User: The target is the chemotaxis protein CheW from Novosphingobium, possibly just one domain of it.

Target sequence: MSRECIIFEVEGQSFALDIGTIREIRDWSPLTRVPGLPADVVGVTNDHGAILPVIDLSLRLGWNPIADSESHSIIIVQFDDHTCALVVEQIGDLVLIDEDALQPPPELGNSAAAGSALRFIEGLAPFREGMVQLLNIAALTEDCVMHRLHSA

Starting binder sequence: RIDLSPNGRAQQRLLEGRVDDRDLNLFVYLDADGRPSVHVYDMRGQPADIDLDRVRRYLERRYGVRFQ

Computed backbone of the complex, before any changes:
């Protein structure tokens, strides 16, 4: 069984995201900073009249913030009722991930998992001559619960 | 070279290595006790059976990972 995914890069690490969760991919542009949002939410963006939080994926994974660059990308994702955007460094190819070869991430104890970026990883899959980390979109978008930030 | 807790948050990295003449994928992370740990996979993405002490020494030498 294969899953169709987009490959992208953050901090020299390859990640995969199920294409079915992706609404749009845009070129990066300067974001509007909104006070009071979590540290890894670096701004907001407009999606058809809705105001979406923009997550710096590097920060969410525990790394340094992604530098401002027009060569970077913004991925708008939707899972169930959750819609938000991710900043990533490089967009790669659309590929098929072999679900039968997907390895689970290491298991951590309950409280340790809460502080670990491992909770954002669904699994590890073979990709080209290496492996790629398949993102857990449900975990990534959990705090993007749909409250319209849209101003009237 | 590689700091698994640069901001006090546990992180992970997927690295490449060659240990005992085998090309391997090395998933390095912080375990539940906050200690560096590694899962090793072959080029087909299957768990690899290999001496972890050799893998740890490779990671320390090549990537600067600090095992206690």
């Amino acid at each position: 069984m294969s899953r169709e995914c987009i490959i992208f890069e953050v901090e020299g690490q390859s990640f995969a995201l199920d294409i079915g969760t992706i609404r749009e991919i845009r070129d990066w542009s300067p974001l509007t900073r909104v006070p009071g949002l979590p540290a890894d939410v670096v701004g907001v963006t407009n999606d058809h009249g809705a105001i979406l939080p923009v997550i710096d994926l590097s920060l969410r994974l525990g790394w340094n913030p992604i530098a401002d660059s027009e060569s970077h990308s913004i991925i708008i994702v939707q899972f169930d009722d959750h819609t938000c955007a991710l900043v990533v460094e490089q967009i790669g190819d659309l590929v098929l991930i072999d679900e039968d070869a997907l390895q689970p991430p290491p298991e951590l104890g309950n409280s340790a998992a809460a502080g670990s970026a491992l909770r954002f990883i669904e699994g590890l899959a073979p990709f080209r001559e290496g492996m790629v980390q398949l993102l857990n979109i449900a975990a990534l978008t959990e705090d993007c619960v749909m409250h319209r930030l849209h101003s009237a | 070279r590689i700091d698994l807790s640069p901001n006090g948050r546990a992180q992970q990295r997927l690295l490449e290595g060659r240990v005992d003449d085998r090309d391997l994928n090395l998933f390095v992370y912080l375990d539940a006790d906050g200690r560096p740990s590694v899962h090793v996979y072959d080029m087909r993405g299957q768990p690899a059976d290999i001496d972890l002490d050799r893998v740890r020494r490779y990671l320390e030498r090549r990537y600067g990972v600090r095992f206690q």

All structures and effects on binding here are computed estimates, not measurements.

Were the binder to carry Gln11 to Gly, how would it fare against the starting design?

Reply: Likely far worse. The binder's Gln11 sits in a loop, lying against the target's Gly62 and Trp63 and hydrogen bonding to both. With glycine, the binder has no reliable predicted placement. Removing the side chain probably costs surface contact and leaves the loop too flexible. The starting design remains the incumbent.

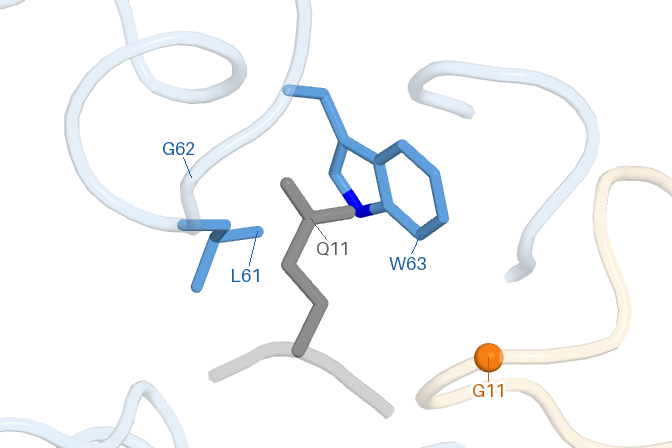
Gln11 to Gly, overlaid on the starting pose near target Gly62 and Trp63, with the old side chain gray, the new residue orange and the target's residues blue. Throughout, dashed lines are the polar contacts of just the one model drawn; the text follows the consensus of the predictions, so the two can differ.

User: Does Gln11 to Ala reduce the binder's predicted affinity?

Reply: No, predicted affinity increases, and this mutant becomes the incumbent. Alanine gives up the glutamine's hydrogen bonds but still rests against the target's Gly62 and Trp63, while the binder's Asn7 gains a hydrogen bond to the backbone of target Leu59. A methyl group may be enough to fill this spot and steady the loop, letting its neighbors settle.

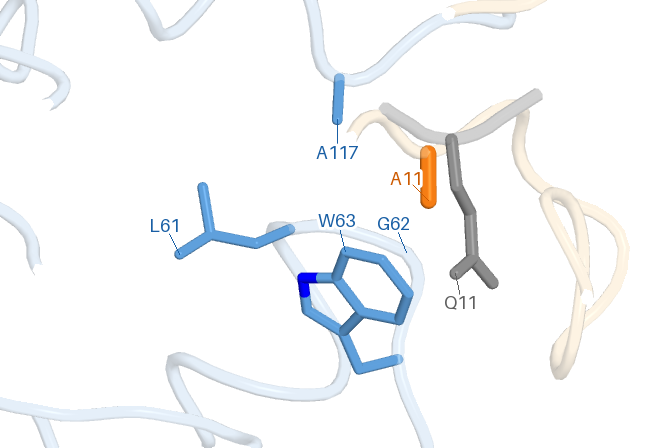
Gln11 to Ala, with target Leu61, Gly62, Trp63 and Ala117.

User: Claim: the Arg13 to Lys mutant is predicted to bind better than the incumbent. Agree or disagree?

Reply: Disagree; it is predicted to bind far worse. Arg13, on the binder's first strand, forms a salt bridge with the target's Glu11, hydrogen bonds to that residue's backbone, and lies against target Gln13 and Trp63. Lysine keeps the charge, yet no dependable binding arrangement emerges. The site probably needs arginine's reach and its flat guanidinium group, which can donate hydrogen bonds in several directions.

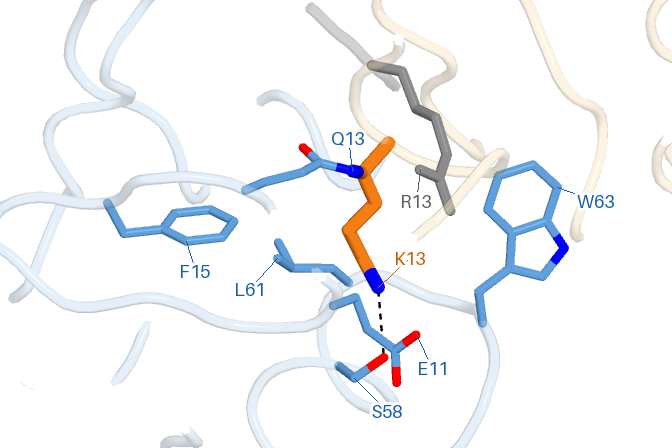
Arg13 to Lys, with target Glu11, Gln13 and Trp63.

User: How would the binder fare with Asn7 to Asp?

Reply: Likely worse than the incumbent. The binder's loop residue Asn7 hydrogen bonds to the backbone of target Leu59 and Trp63 and touches Gly62. Aspartate makes no consistent contact, and the binder's Pro6, Ala10 and Ala11 each lose an interaction too. Asparagine's amide can donate hydrogen bonds to backbone carbonyls and a carboxylate cannot, which may explain why the loop loosens.

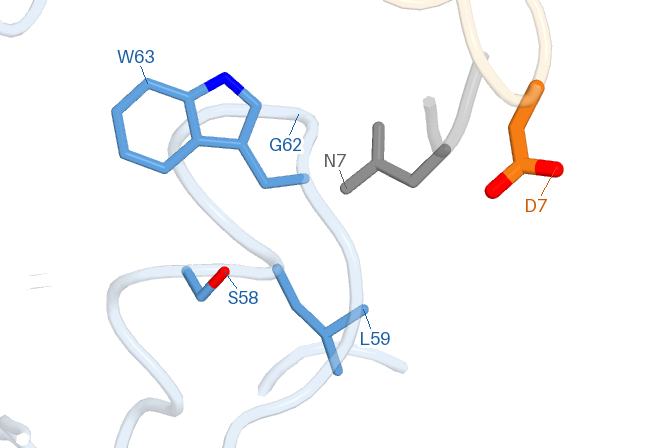
Asn7 to Asp, with target Leu59, Gly62 and Trp63.

User: Does Phe27 to Glu lower the predicted affinity?

Reply: Yes, it is predicted to fall sharply. Phe27, on the binder's second strand, sits against the target's Pro106, Leu118, Leu124 and Gln133. With glutamate, the complex cannot be modelled with any certainty. The patch is mostly hydrophobic, so burying a charge there is probably costly.

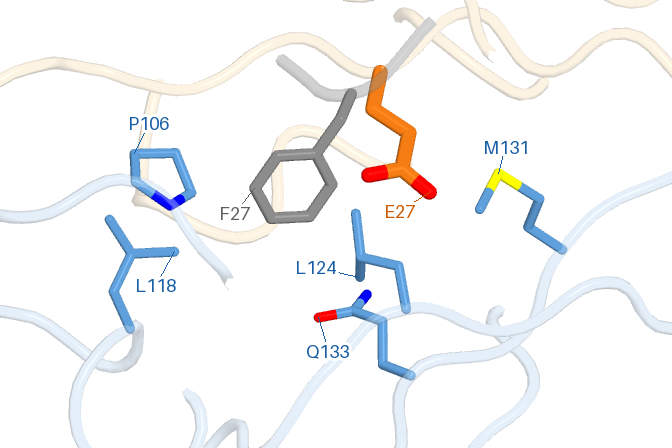
Phe27 to Glu, overlaid on the incumbent's pose near target Pro106, Leu118, Leu124 and Gln133.

User: Claim: Tyr41 to Phe gives a better predicted binder than the incumbent. Do you agree?

Reply: No; it is expected to bind far worse. Tyr41, on the binder's third strand, lies against the target's Gln103, Leu124 and Met131, and phenylalanine touches the same residues. The missing hydroxyl appears to matter, but the contacts do not show why.

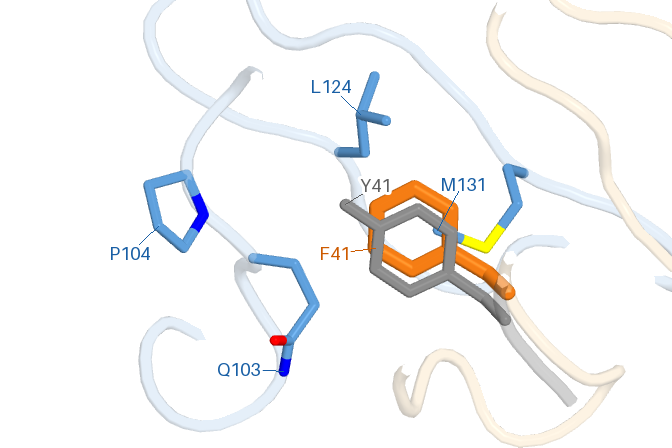
Tyr41 to Phe, with target Gln103, Leu124 and Met131.

User: Were the binder to carry Tyr29 to Glu, how would it compare with the incumbent?

Reply: Likely far worse. Tyr29, on the binder's second strand, covers the target's Pro106 and Leu118, whereas glutamate finds no lasting partner. The binder's Gln12 also parts from target Leu118, and its Leu14 from target Val132. A charged side chain is presumably a poor substitute for a broad ring on this nonpolar surface.

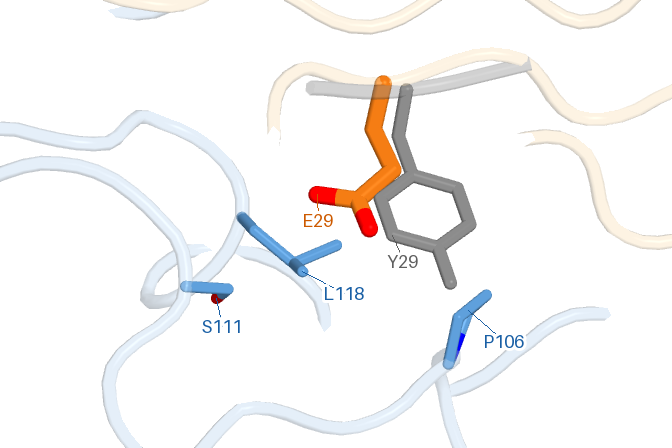
Tyr29 to Glu, with target Pro106, Ser111 and Leu118.

User: Does Ala11 to Ser weaken predicted binding?

Reply: Yes, it is predicted to weaken greatly. The binder's Ala11 nestles against target Gly62 and Trp63, and with serine the docking becomes uncertain. Polarity alone is an unlikely cause, since glutamine was accommodated here. Perhaps a hydroxyl so near the backbone is buried without a partner, where alanine and the stem of glutamine offer only hydrocarbon.

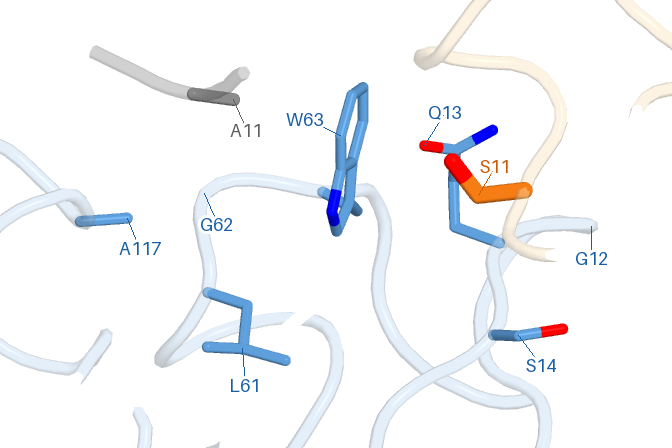
Ala11 to Ser, overlaid on the incumbent's pose near target Gly62, Trp63 and Ala117.

User: Claim: the Tyr29 to Leu mutant beats the incumbent in predicted binding. Agree or disagree?

Reply: Disagree; the prediction is far worse. Leucine keeps the tyrosine's contacts with target Pro106 and Leu118 and even reaches Leu108. But as with glutamate, the binder's Gln12 loses target Leu118 and its Leu14 loses target Val132. Being hydrophobic seems insufficient here, and tyrosine's shape may help seat the surrounding interface.

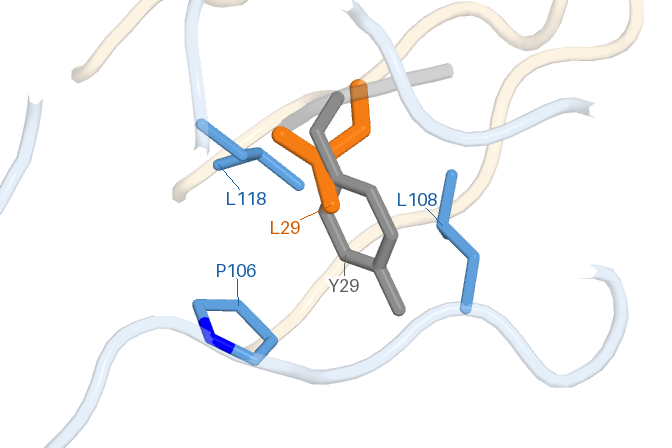
Tyr29 to Leu, with target Pro106, Leu108 and Leu118.

User: How would Arg13 to Glu fare against the incumbent?

Reply: Likely far worse. The binder loses the arginine that pairs with target Glu11 and leans on Gln13 and Trp63, and the prediction offers no trustworthy complex. Glutamate would probably repel Glu11, although the lysine mutant suggests that losing arginine's shape is damaging enough.

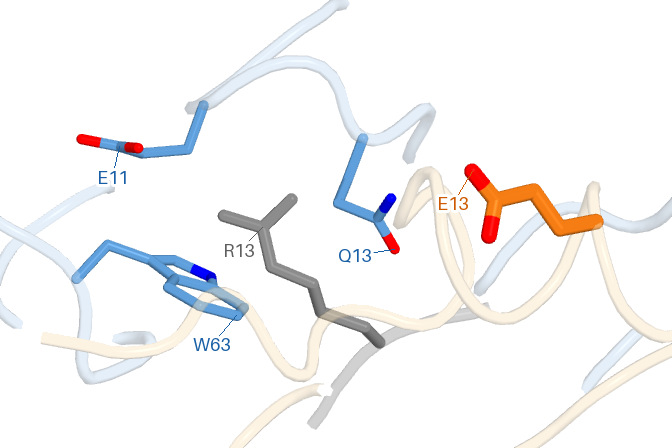
Arg13 to Glu, overlaid on the incumbent's pose near target Glu11, Gln13 and Trp63.

User: Does Phe27 to Leu reduce the predicted affinity?

Reply: No, predicted affinity rises, and this mutant, which retains Ala11, is the new incumbent. Leucine keeps the phenylalanine's contacts with target Pro106 and Leu124 but not those with Leu118 and Gln133.

Its neighbors rearrange. The binder's Gln12 gains a hydrogen bond to the backbone of target Leu118, and its Tyr29 reaches target Leu108. Its Leu14 trades target Val132 for Leu124, which its Tyr41 no longer touches. A smaller side chain that is still hydrophobic may let the surfaces fit more closely.

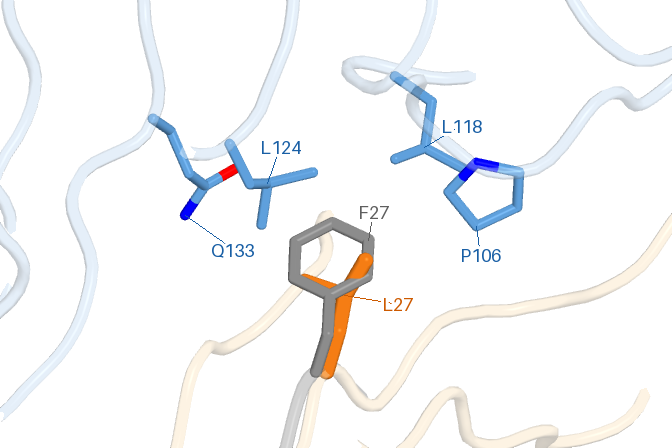
Phe27 to Leu, with target Pro106, Leu118, Leu124 and Gln133.

User: Claim: with Leu27 in place, Arg13 to Glu improves predicted binding. Agree or disagree?

Reply: Disagree; it is again predicted to bind far worse. The binder's Arg13 still pairs with target Glu11 and rests on Gln13 and Trp63, and glutamate again leaves the binder's position unresolved. The gain from Leu27 does not appear to make the arginine dispensable.

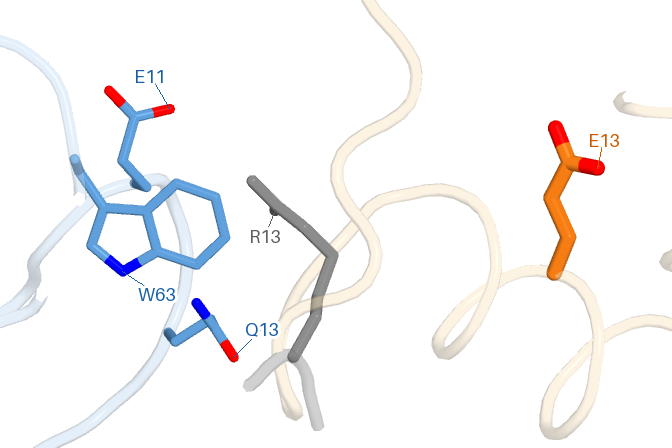
Arg13 to Glu in the Leu27 binder, overlaid on the incumbent's pose near target Glu11, Gln13 and Trp63.

User: Were the binder to carry Gln12 to Leu, how would it do?

Reply: Likely worse than the incumbent. The binder's loop residue Gln12 lies against target Ala117 and Leu118, and hydrogen bonds to Gln133 and the Leu118 backbone. Leucine still touches Leu118 and makes a backbone hydrogen bond with target Gln13, but the other interactions go, as does the contact between binder Tyr29 and target Leu108. The amide probably satisfies polar groups at the edge of the hydrophobic patch, which leucine's side chain cannot do.

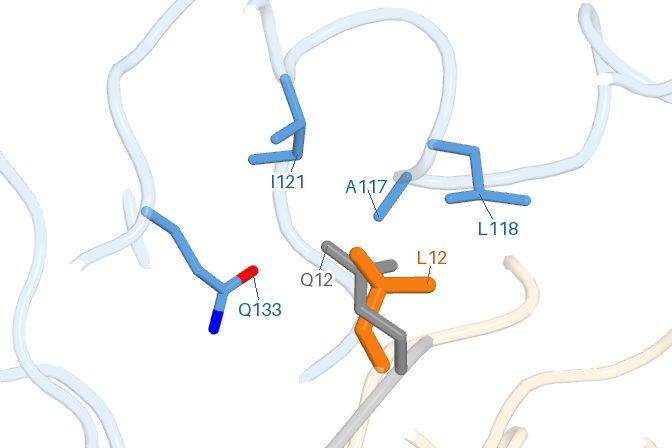
Gln12 to Leu, with target Ala117, Leu118 and Gln133.

User: Does Leu30 to Lys lower the predicted affinity?

Reply: Yes, the predicted drop is large. Leu30, on the binder's second strand, only grazes target Leu108, and lysine only grazes Ser116. Farther off, the binder's Gln12 gains a backbone hydrogen bond with target Trp63, but its Pro6 leaves Gly62 and Trp63, and its Asn7 loses the bond to Leu59. The effect looks indirect; Leu30 may support the fold that positions this loop.

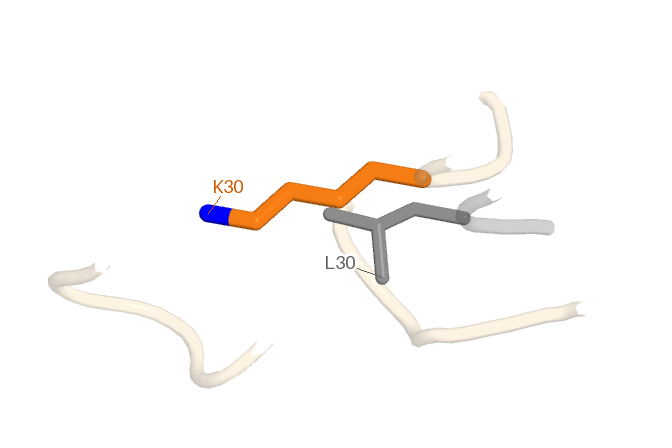
Leu30 to Lys, with no target residue close enough to be drawn.

User: Claim: the Tyr41 to His mutant is a better predicted binder than the incumbent. Agree or disagree?

Reply: Disagree; it is expected to bind worse. Histidine keeps the tyrosine's contacts with target Gln103 and Met131, but the binder's Leu14 loses target Leu124 and its Tyr29 loses target Leu108. Since phenylalanine also fared poorly, tyrosine's combination of length and a polar tip may be what counts.

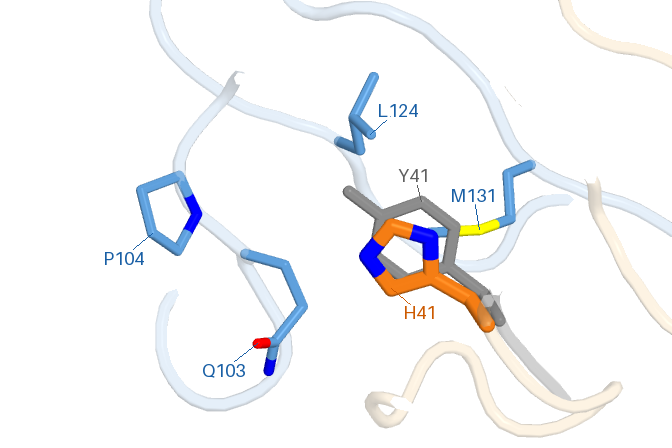
Tyr41 to His, with target Gln103, Leu124 and Met131.

User: How would the binder fare with Gln46 to Leu?

Reply: Likely far worse than the incumbent. The binder's Gln46, in a loop, just brushes target Gln103, and leucine does the same. Elsewhere, the binder's Arg9 comes away from target Ser116, Ala117 and Phe120. The local contacts explain neither that shift nor the size of the loss.

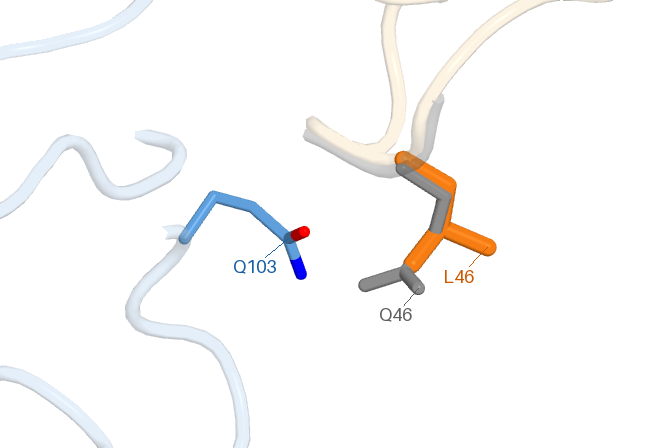
Gln46 to Leu, with target Gln103.

User: Which design is best overall, and what does this target want from a binder?

Reply: The best carries Gln11 to Ala and Phe27 to Leu. It is predicted to bind far better than the starting design, and its interface is modelled with confidence.

Final binder sequence: RIDLSPNGRAAQRLLEGRVDDRDLNLLVYLDADGRPSVHVYDMRGQPADIDLDRVRRYLERRYGVRFQ

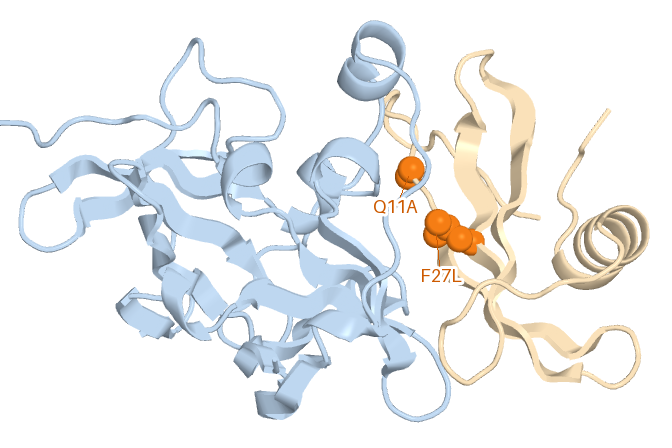
The whole final complex, with the target pale blue, the binder pale orange and the side chains that differ from the start as orange spheres.

Around the target's Leu59 to Trp63, the predictions favor a binder loop with a hydrogen bond donor at position 7, as in asparagine, and alanine's small methyl group at 11. They favor arginine at 13, paired with target Glu11 and resting on Trp63. The binder's Arg9 also forms a salt bridge with target Asp40, and its Ala10 and Leu14 make backbone hydrogen bonds, though these positions are untested.

On the hydrophobic surface formed by target Pro106, Leu108, Leu118, Leu124 and Met131, they favor a medium-sized nonpolar side chain at binder position 27 and tyrosines at 29 and 41, with Gln12 supplying hydrogen bonds at the edge.

They disfavor acidic residues at binder positions 7, 13, 27 and 29, glycine or serine at 11, and leucine at 12 or 29. Even conservative swaps, such as lysine at 13 or phenylalanine at 41, are predicted to be costly. The predictions also favor keeping the binder's Leu30 and Gln46, despite how little they touch the target.